Researcher: The target is an ABM domain-containing protein from bacteria: MTVSVLLEGTLKDGERDGFTALLTEKFKLTKTFDGFQTIDLTYNVEDPNNWVITELWDSKEDYEKYLKFRQEDGTLDDVASVCASGPSVRIFDIVDTSS

The starting antibody Fv, numbered sequentially along each chain, is: VH: QVQLTESGPGLVAPSQSLSITCTVSGFSLTSLSVHWVRQPPGKGLEWLVVIGWGGLTNYNSALKSRLSISKDNSKSQVFLKMNSLQTDDTAMYYCARLSFLDYWGQGTTLTVSS VL: DIELTQSPATLSVTPGDSVSLSCRASQSVDSRLHWYQQKSHESPRLLIKYASVLESGIPSRFSGSGSGTDFTLSINSVETEDFGMYFCQQNLNKPTTFGGGTKLEIK

Modeller: Every structure and every verdict on binding here is computed, not measured.

Researcher: The first round is heavy S99E, in CDR-H3. The serine packs on target D77 and hydrogen-bonds to it through backbone and side chain. What is the impact on the bound state?

Modeller: It is predicted to be destabilised, so the starting design remains the parent. No reliable pose emerges, but a glutamate beside D77 would probably be repelled.

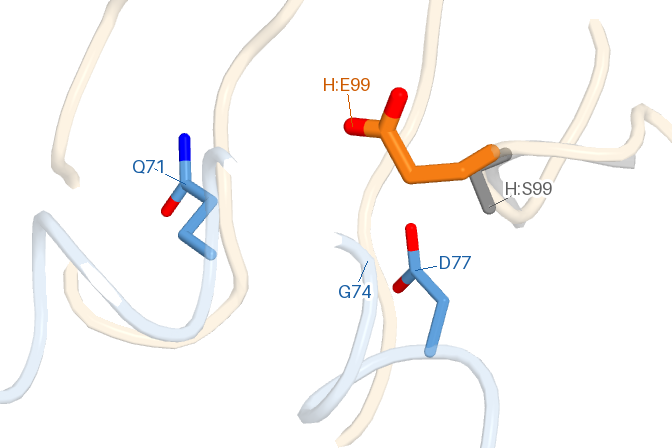
Heavy S99E near target Q71, G74 and D77, with the old side chain gray, the new one orange and target residues blue. Throughout, dashed lines are the polar contacts of just the one model drawn; the text follows the consensus of the predictions, so the two can differ.

Researcher: Heavy W53, in CDR-H2, rests on target L7, L76, P87 and V89. Can I order W53L without worrying about losing binding?

Modeller: On the prediction, yes: binding improves greatly, and this becomes the parent. Leucine keeps L76, P87 and V89 and trades L7 for S88. A smaller, branched side chain seems to fit this hydrophobic patch better than a broad ring.

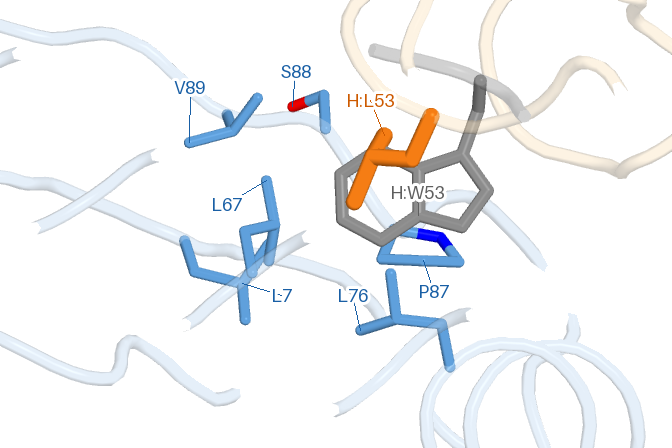
Heavy W53L among target L7, L76, P87, S88 and V89.

Researcher: Heavy S33, in CDR-H1, hydrogen-bonds to target D77. Heavy N58, in CDR-H2, bonds to target Q71 and E72 and packs on K68 and E72. What is your verdict on S33Y+N58S?

Modeller: Very unfavourable; predicted binding falls sharply, and no dependable pose remains. Tyrosine may crowd D77, or serine may lose the asparagine's contacts. This round cannot separate the two.

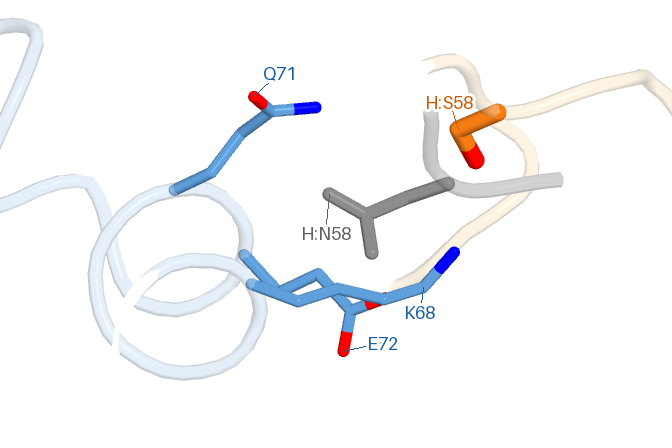
Heavy N58S beside target K68, Q71 and E72.

Researcher: Heavy G54, in CDR-H2, only grazes target V89. Does G54Q improve complementarity?

Modeller: No, predicted binding worsens. Glutamine packs on target L67 and V89, but heavy L53 leaves P87 and S88 for L67, and heavy L32 loses A80. The added packing may not repay that rearrangement.

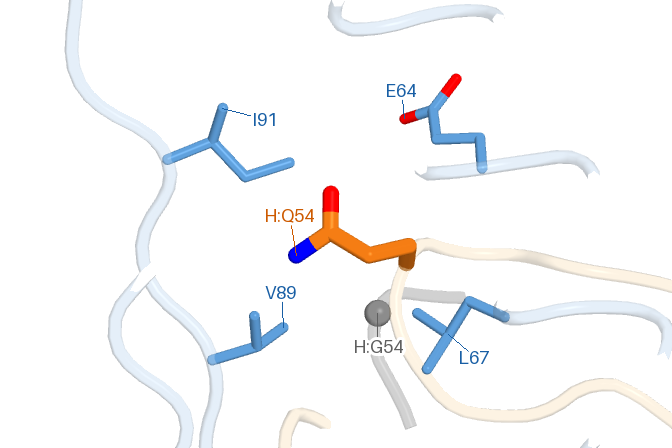
Heavy G54Q near target E64, L67 and V89.

Researcher: In the parent, heavy S99 packs on target D77 and makes a backbone hydrogen bond to it. How does S99G change affinity?

Modeller: Predicted affinity is about unchanged, so the parent stays. Glycine gives up the packing but keeps the backbone bond, which suggests the side chain is dispensable.

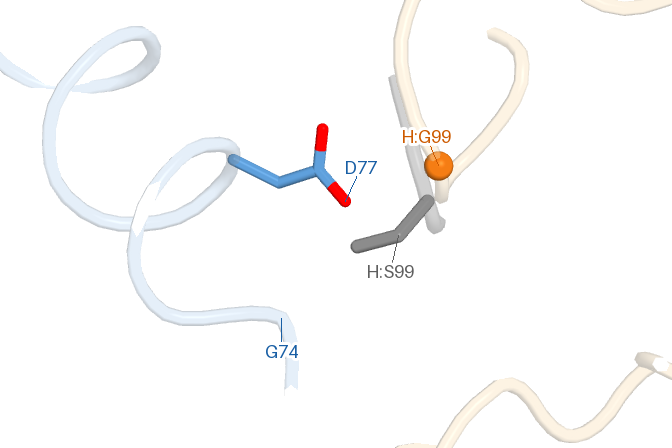
Heavy S99G beside target G74 and D77.

Researcher: Heavy N58 still contacts target K68, Q71 and E72. What does N58T do to the bound state?

Modeller: The modelled bound state is essentially unaltered, and the replacement is not kept. Threonine holds only E72, by packing and a hydrogen bond, and apparently that suffices.

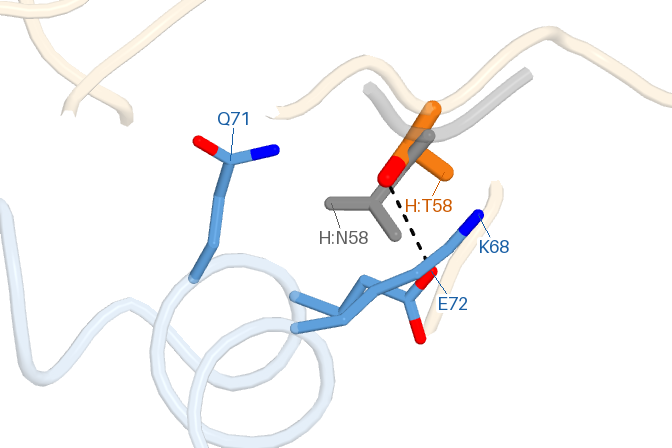
Heavy N58T facing target K68, Q71 and E72.

Researcher: Heavy S33 has its hydrogen bond to target D77. Could I order S33P without risking binding?

Modeller: No, binding is expected to drop steeply. Proline scarcely reaches D77. It has no hydroxyl or backbone NH to donate a bond, and its ring may also strain the loop.

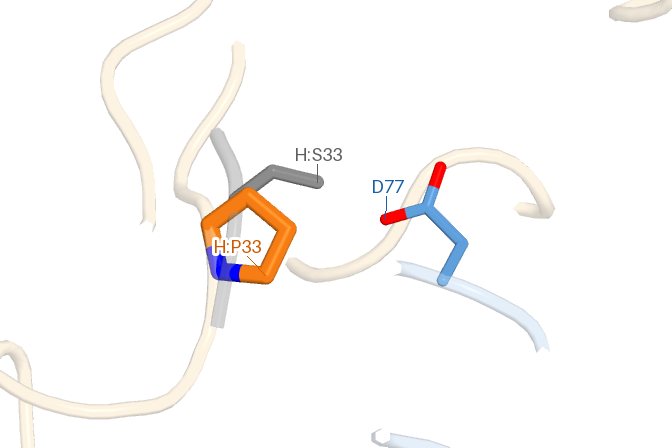
Heavy S33P next to target D77.

Researcher: Heavy L56, in CDR-H2, packs on target L67 and bonds to Q71 through its backbone, while heavy N58 contacts K68, Q71 and E72. How do you judge L56F+N58Q?

Modeller: Strongly unfavourable; computed binding goes far down and the pose shifts. Phenylalanine lies on K68, Q71 and E72, without the L67 contact or the backbone bond, and glutamine finds no steady partner. Extra bulk against this helix may displace the loop, though either replacement could be responsible.

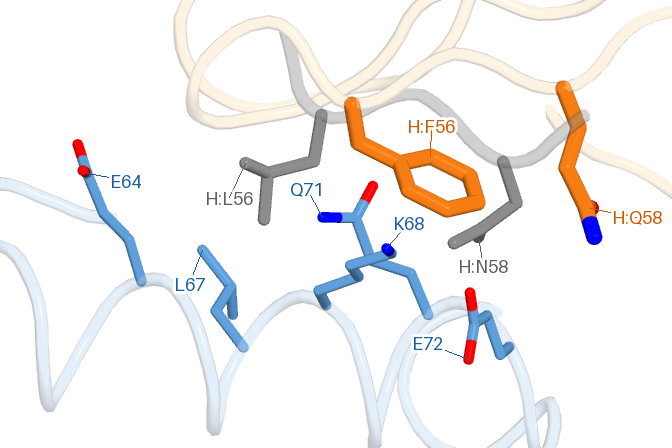
Heavy L56F+N58Q along target L67, K68, Q71 and E72.

Researcher: Heavy L32, in CDR-H1, sits against target A80. Does L32Y make a better fit?

Modeller: No, binding is predicted to worsen. Tyrosine packs on the same A80 and adds no partner. The contacts do not explain the loss.

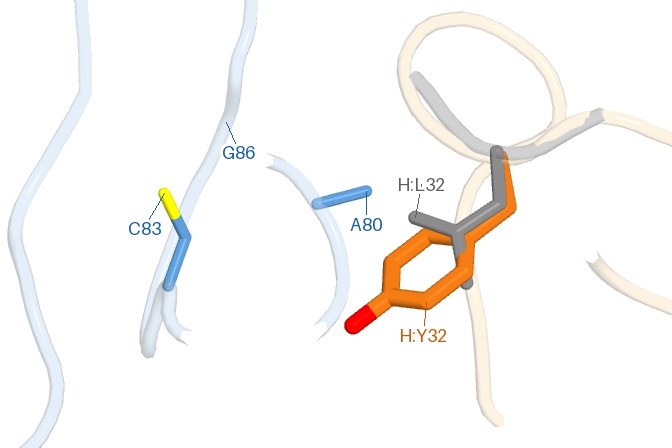
Heavy L32Y near target A80, C83 and G86.

Researcher: Heavy V50, in CDR-H2, brushes target Q71, and heavy F100, in CDR-H3, packs on target S81. How does V50E+F100H affect affinity?

Modeller: The prediction leaves it about level, so the parent stays. Glutamate packs on Q71 and hydrogen-bonds to it, but brings a like charge close to D77. Heavy L56 and N58 lose their own bonds to Q71, and histidine hardly meets S81. Gains and losses may cancel.

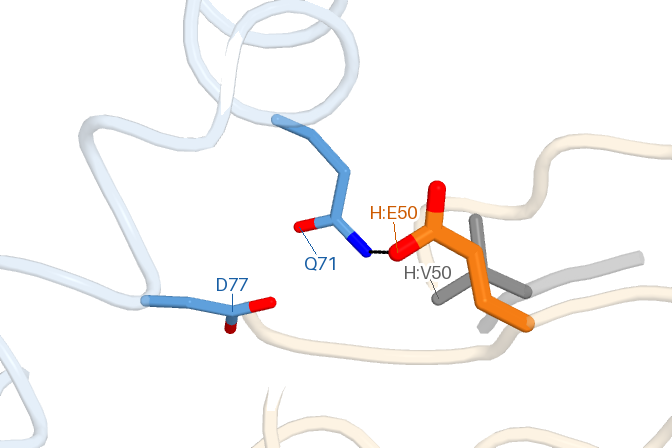
Heavy V50E between target Q71 and D77.

Researcher: Heavy G54 still grazes target V89, and heavy S99 has its packing and backbone bond with target D77. How does the bound state respond to G54Q+S99G?

Modeller: It is predicted to be stabilised, and this is the new parent, although neither replacement helped alone. Glutamine packs on L67 and V89 and now hydrogen-bonds to target E64. Glycine keeps the backbone bond to D77, while heavy S33 loses its bond there. Perhaps removing the serine side chain lets the binder settle where glutamine can reach E64.

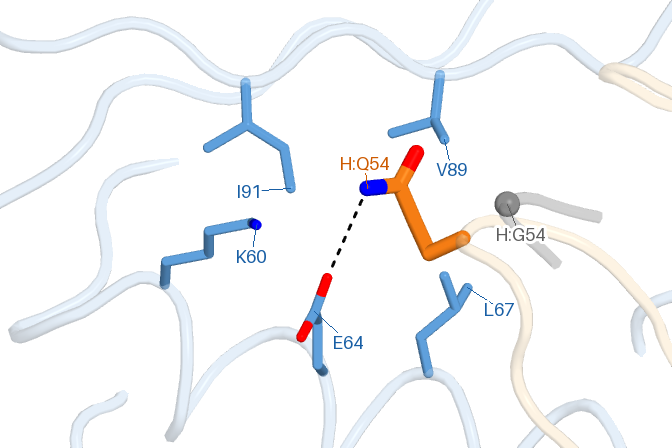
Heavy G54Q near target E64, L67 and V89.

Researcher: In this parent, heavy N58 bonds to target Q71 and E72 and packs on E72. Is N58T safe to order here?

Modeller: Yes, predicted binding improves, and it joins the parent. Threonine again holds only E72. Elsewhere, light K49 is no longer close to the like-charged target K12, which may help. The replacement was neutral earlier, so its value appears to depend on the surrounding sequence.

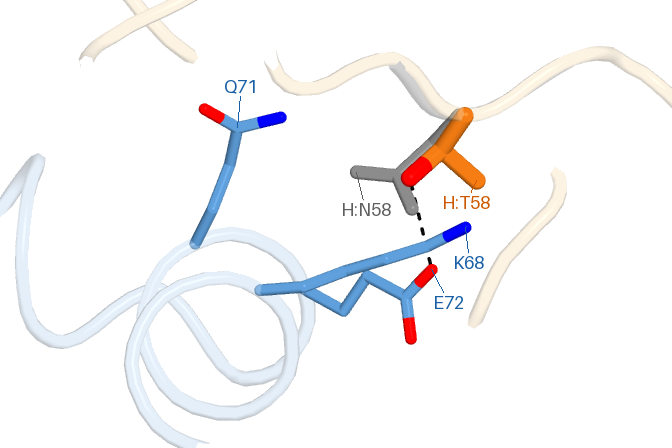
Heavy N58T beside target K68, Q71 and E72.

Researcher: Heavy V50 makes only glancing contact with target Q71, and heavy L98, in CDR-H3, packs on target A80. What verdict does V50L+L98I get?

Modeller: Neutral; predicted binding is flat, and the pair is not adopted. Leucine packs on Q71, isoleucine touches D77 as well as A80, and heavy T58 gains a bond to Q71. These conservative replacements seem tolerated together, but the extra contacts bring no clear benefit.

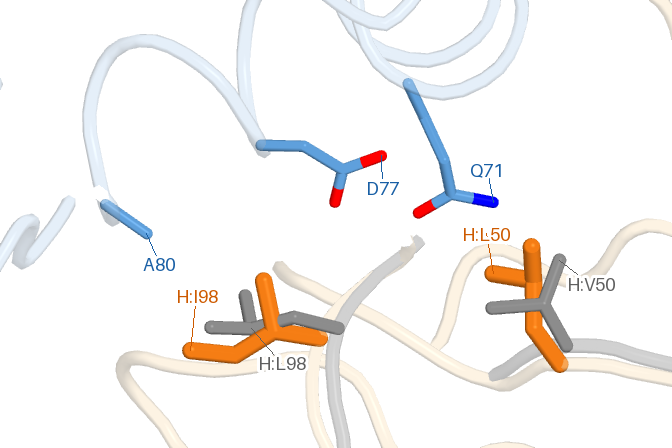
Heavy V50L+L98I near target Q71, D77 and A80.

Researcher: With heavy V50 still just brushing target Q71, does V50P improve complementarity?

Modeller: No, modelled binding is far worse. Proline makes no steady contact, heavy Q54 loses its bond to E64, and heavy L98 and F100 come off A80 and D77, although CDR-H1 regains some contacts. Since glutamate and leucine were tolerated in their pairs, proline probably distorts the strand supporting CDR-H2.

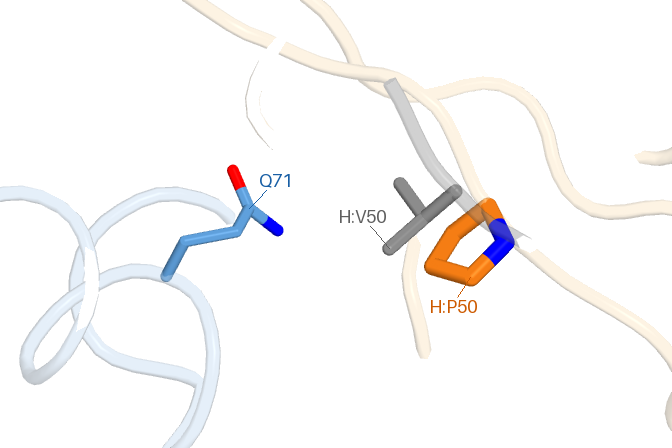
Heavy V50P near target Q71.

Researcher: Heavy S33 now barely reaches target D77. What does S33Y alone do to affinity?

Modeller: It is predicted to lower it greatly. Tyrosine packs on L76 and D77 and hydrogen-bonds to D77's backbone and side chain. However, heavy S31 loses its bond to P87, heavy T58 stops packing on E72, and light K49 is back near target K12. The large ring probably makes its own contacts at the expense of the wider fit.

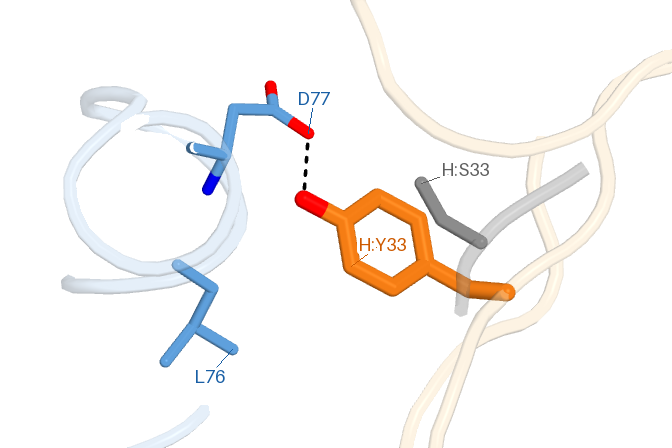
Heavy S33Y against target L76 and D77.

Researcher: Which design comes out best overall?

Modeller: The one with heavy W53L+G54Q+N58T+S99G, which has a confidently modelled interface and is predicted to bind far better than the start: VH: QVQLTESGPGLVAPSQSLSITCTVSGFSLTSLSVHWVRQPPGKGLEWLVVIGLQGLTTYNSALKSRLSISKDNSKSQVFLKMNSLQTDDTAMYYCARLGFLDYWGQGTTLTVSS VL: DIELTQSPATLSVTPGDSVSLSCRASQSVDSRLHWYQQKSHESPRLLIKYASVLESGIPSRFSGSGSGTDFTLSINSVETEDFGMYFCQQNLNKPTTFGGGTKLEIK

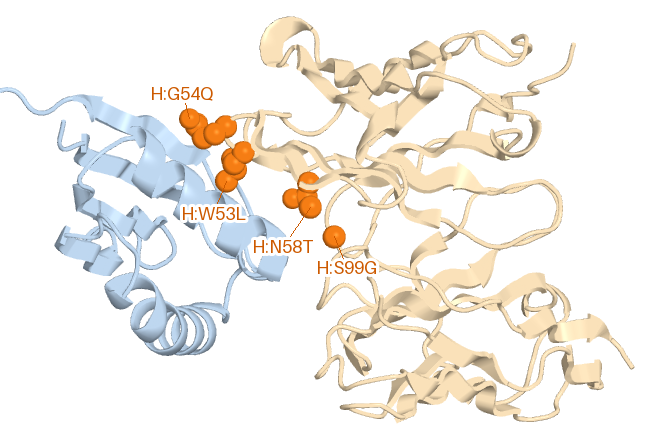
The final complex, with the target pale blue, the binder pale orange and the side chains that differ from the start as orange spheres.

Researcher: What does this target want from a binder?

Modeller: The predictions favour a compact hydrophobic side chain at heavy 53, where leucine gives the largest gain and ends up on target L67 and L76. Along the helix from target E64 to E72, they favour heavy Q54 bonding to E64, provided it comes with G99, then heavy L56 on L67 and K68, and heavy T58 bonding to E72.

Around target D77, they favour small residues: serine at heavy 33, and glycine at heavy 99 bonding through its backbone. Heavy L98 and F100 cover target A80 and S81, and heavy S31 bonds to the backbone of P87. Light R32 forms a salt bridge with target D78 and light Y50 hydrogen-bonds to it, though no round tests either.

The predictions disfavour glutamate at heavy 99, proline at heavy 33 or 50, tyrosine at heavy 32 or 33, and enlarging heavy 56 and 58 together. Added contacts alone are a poor guide, and a replacement that does nothing in one parent can help in another.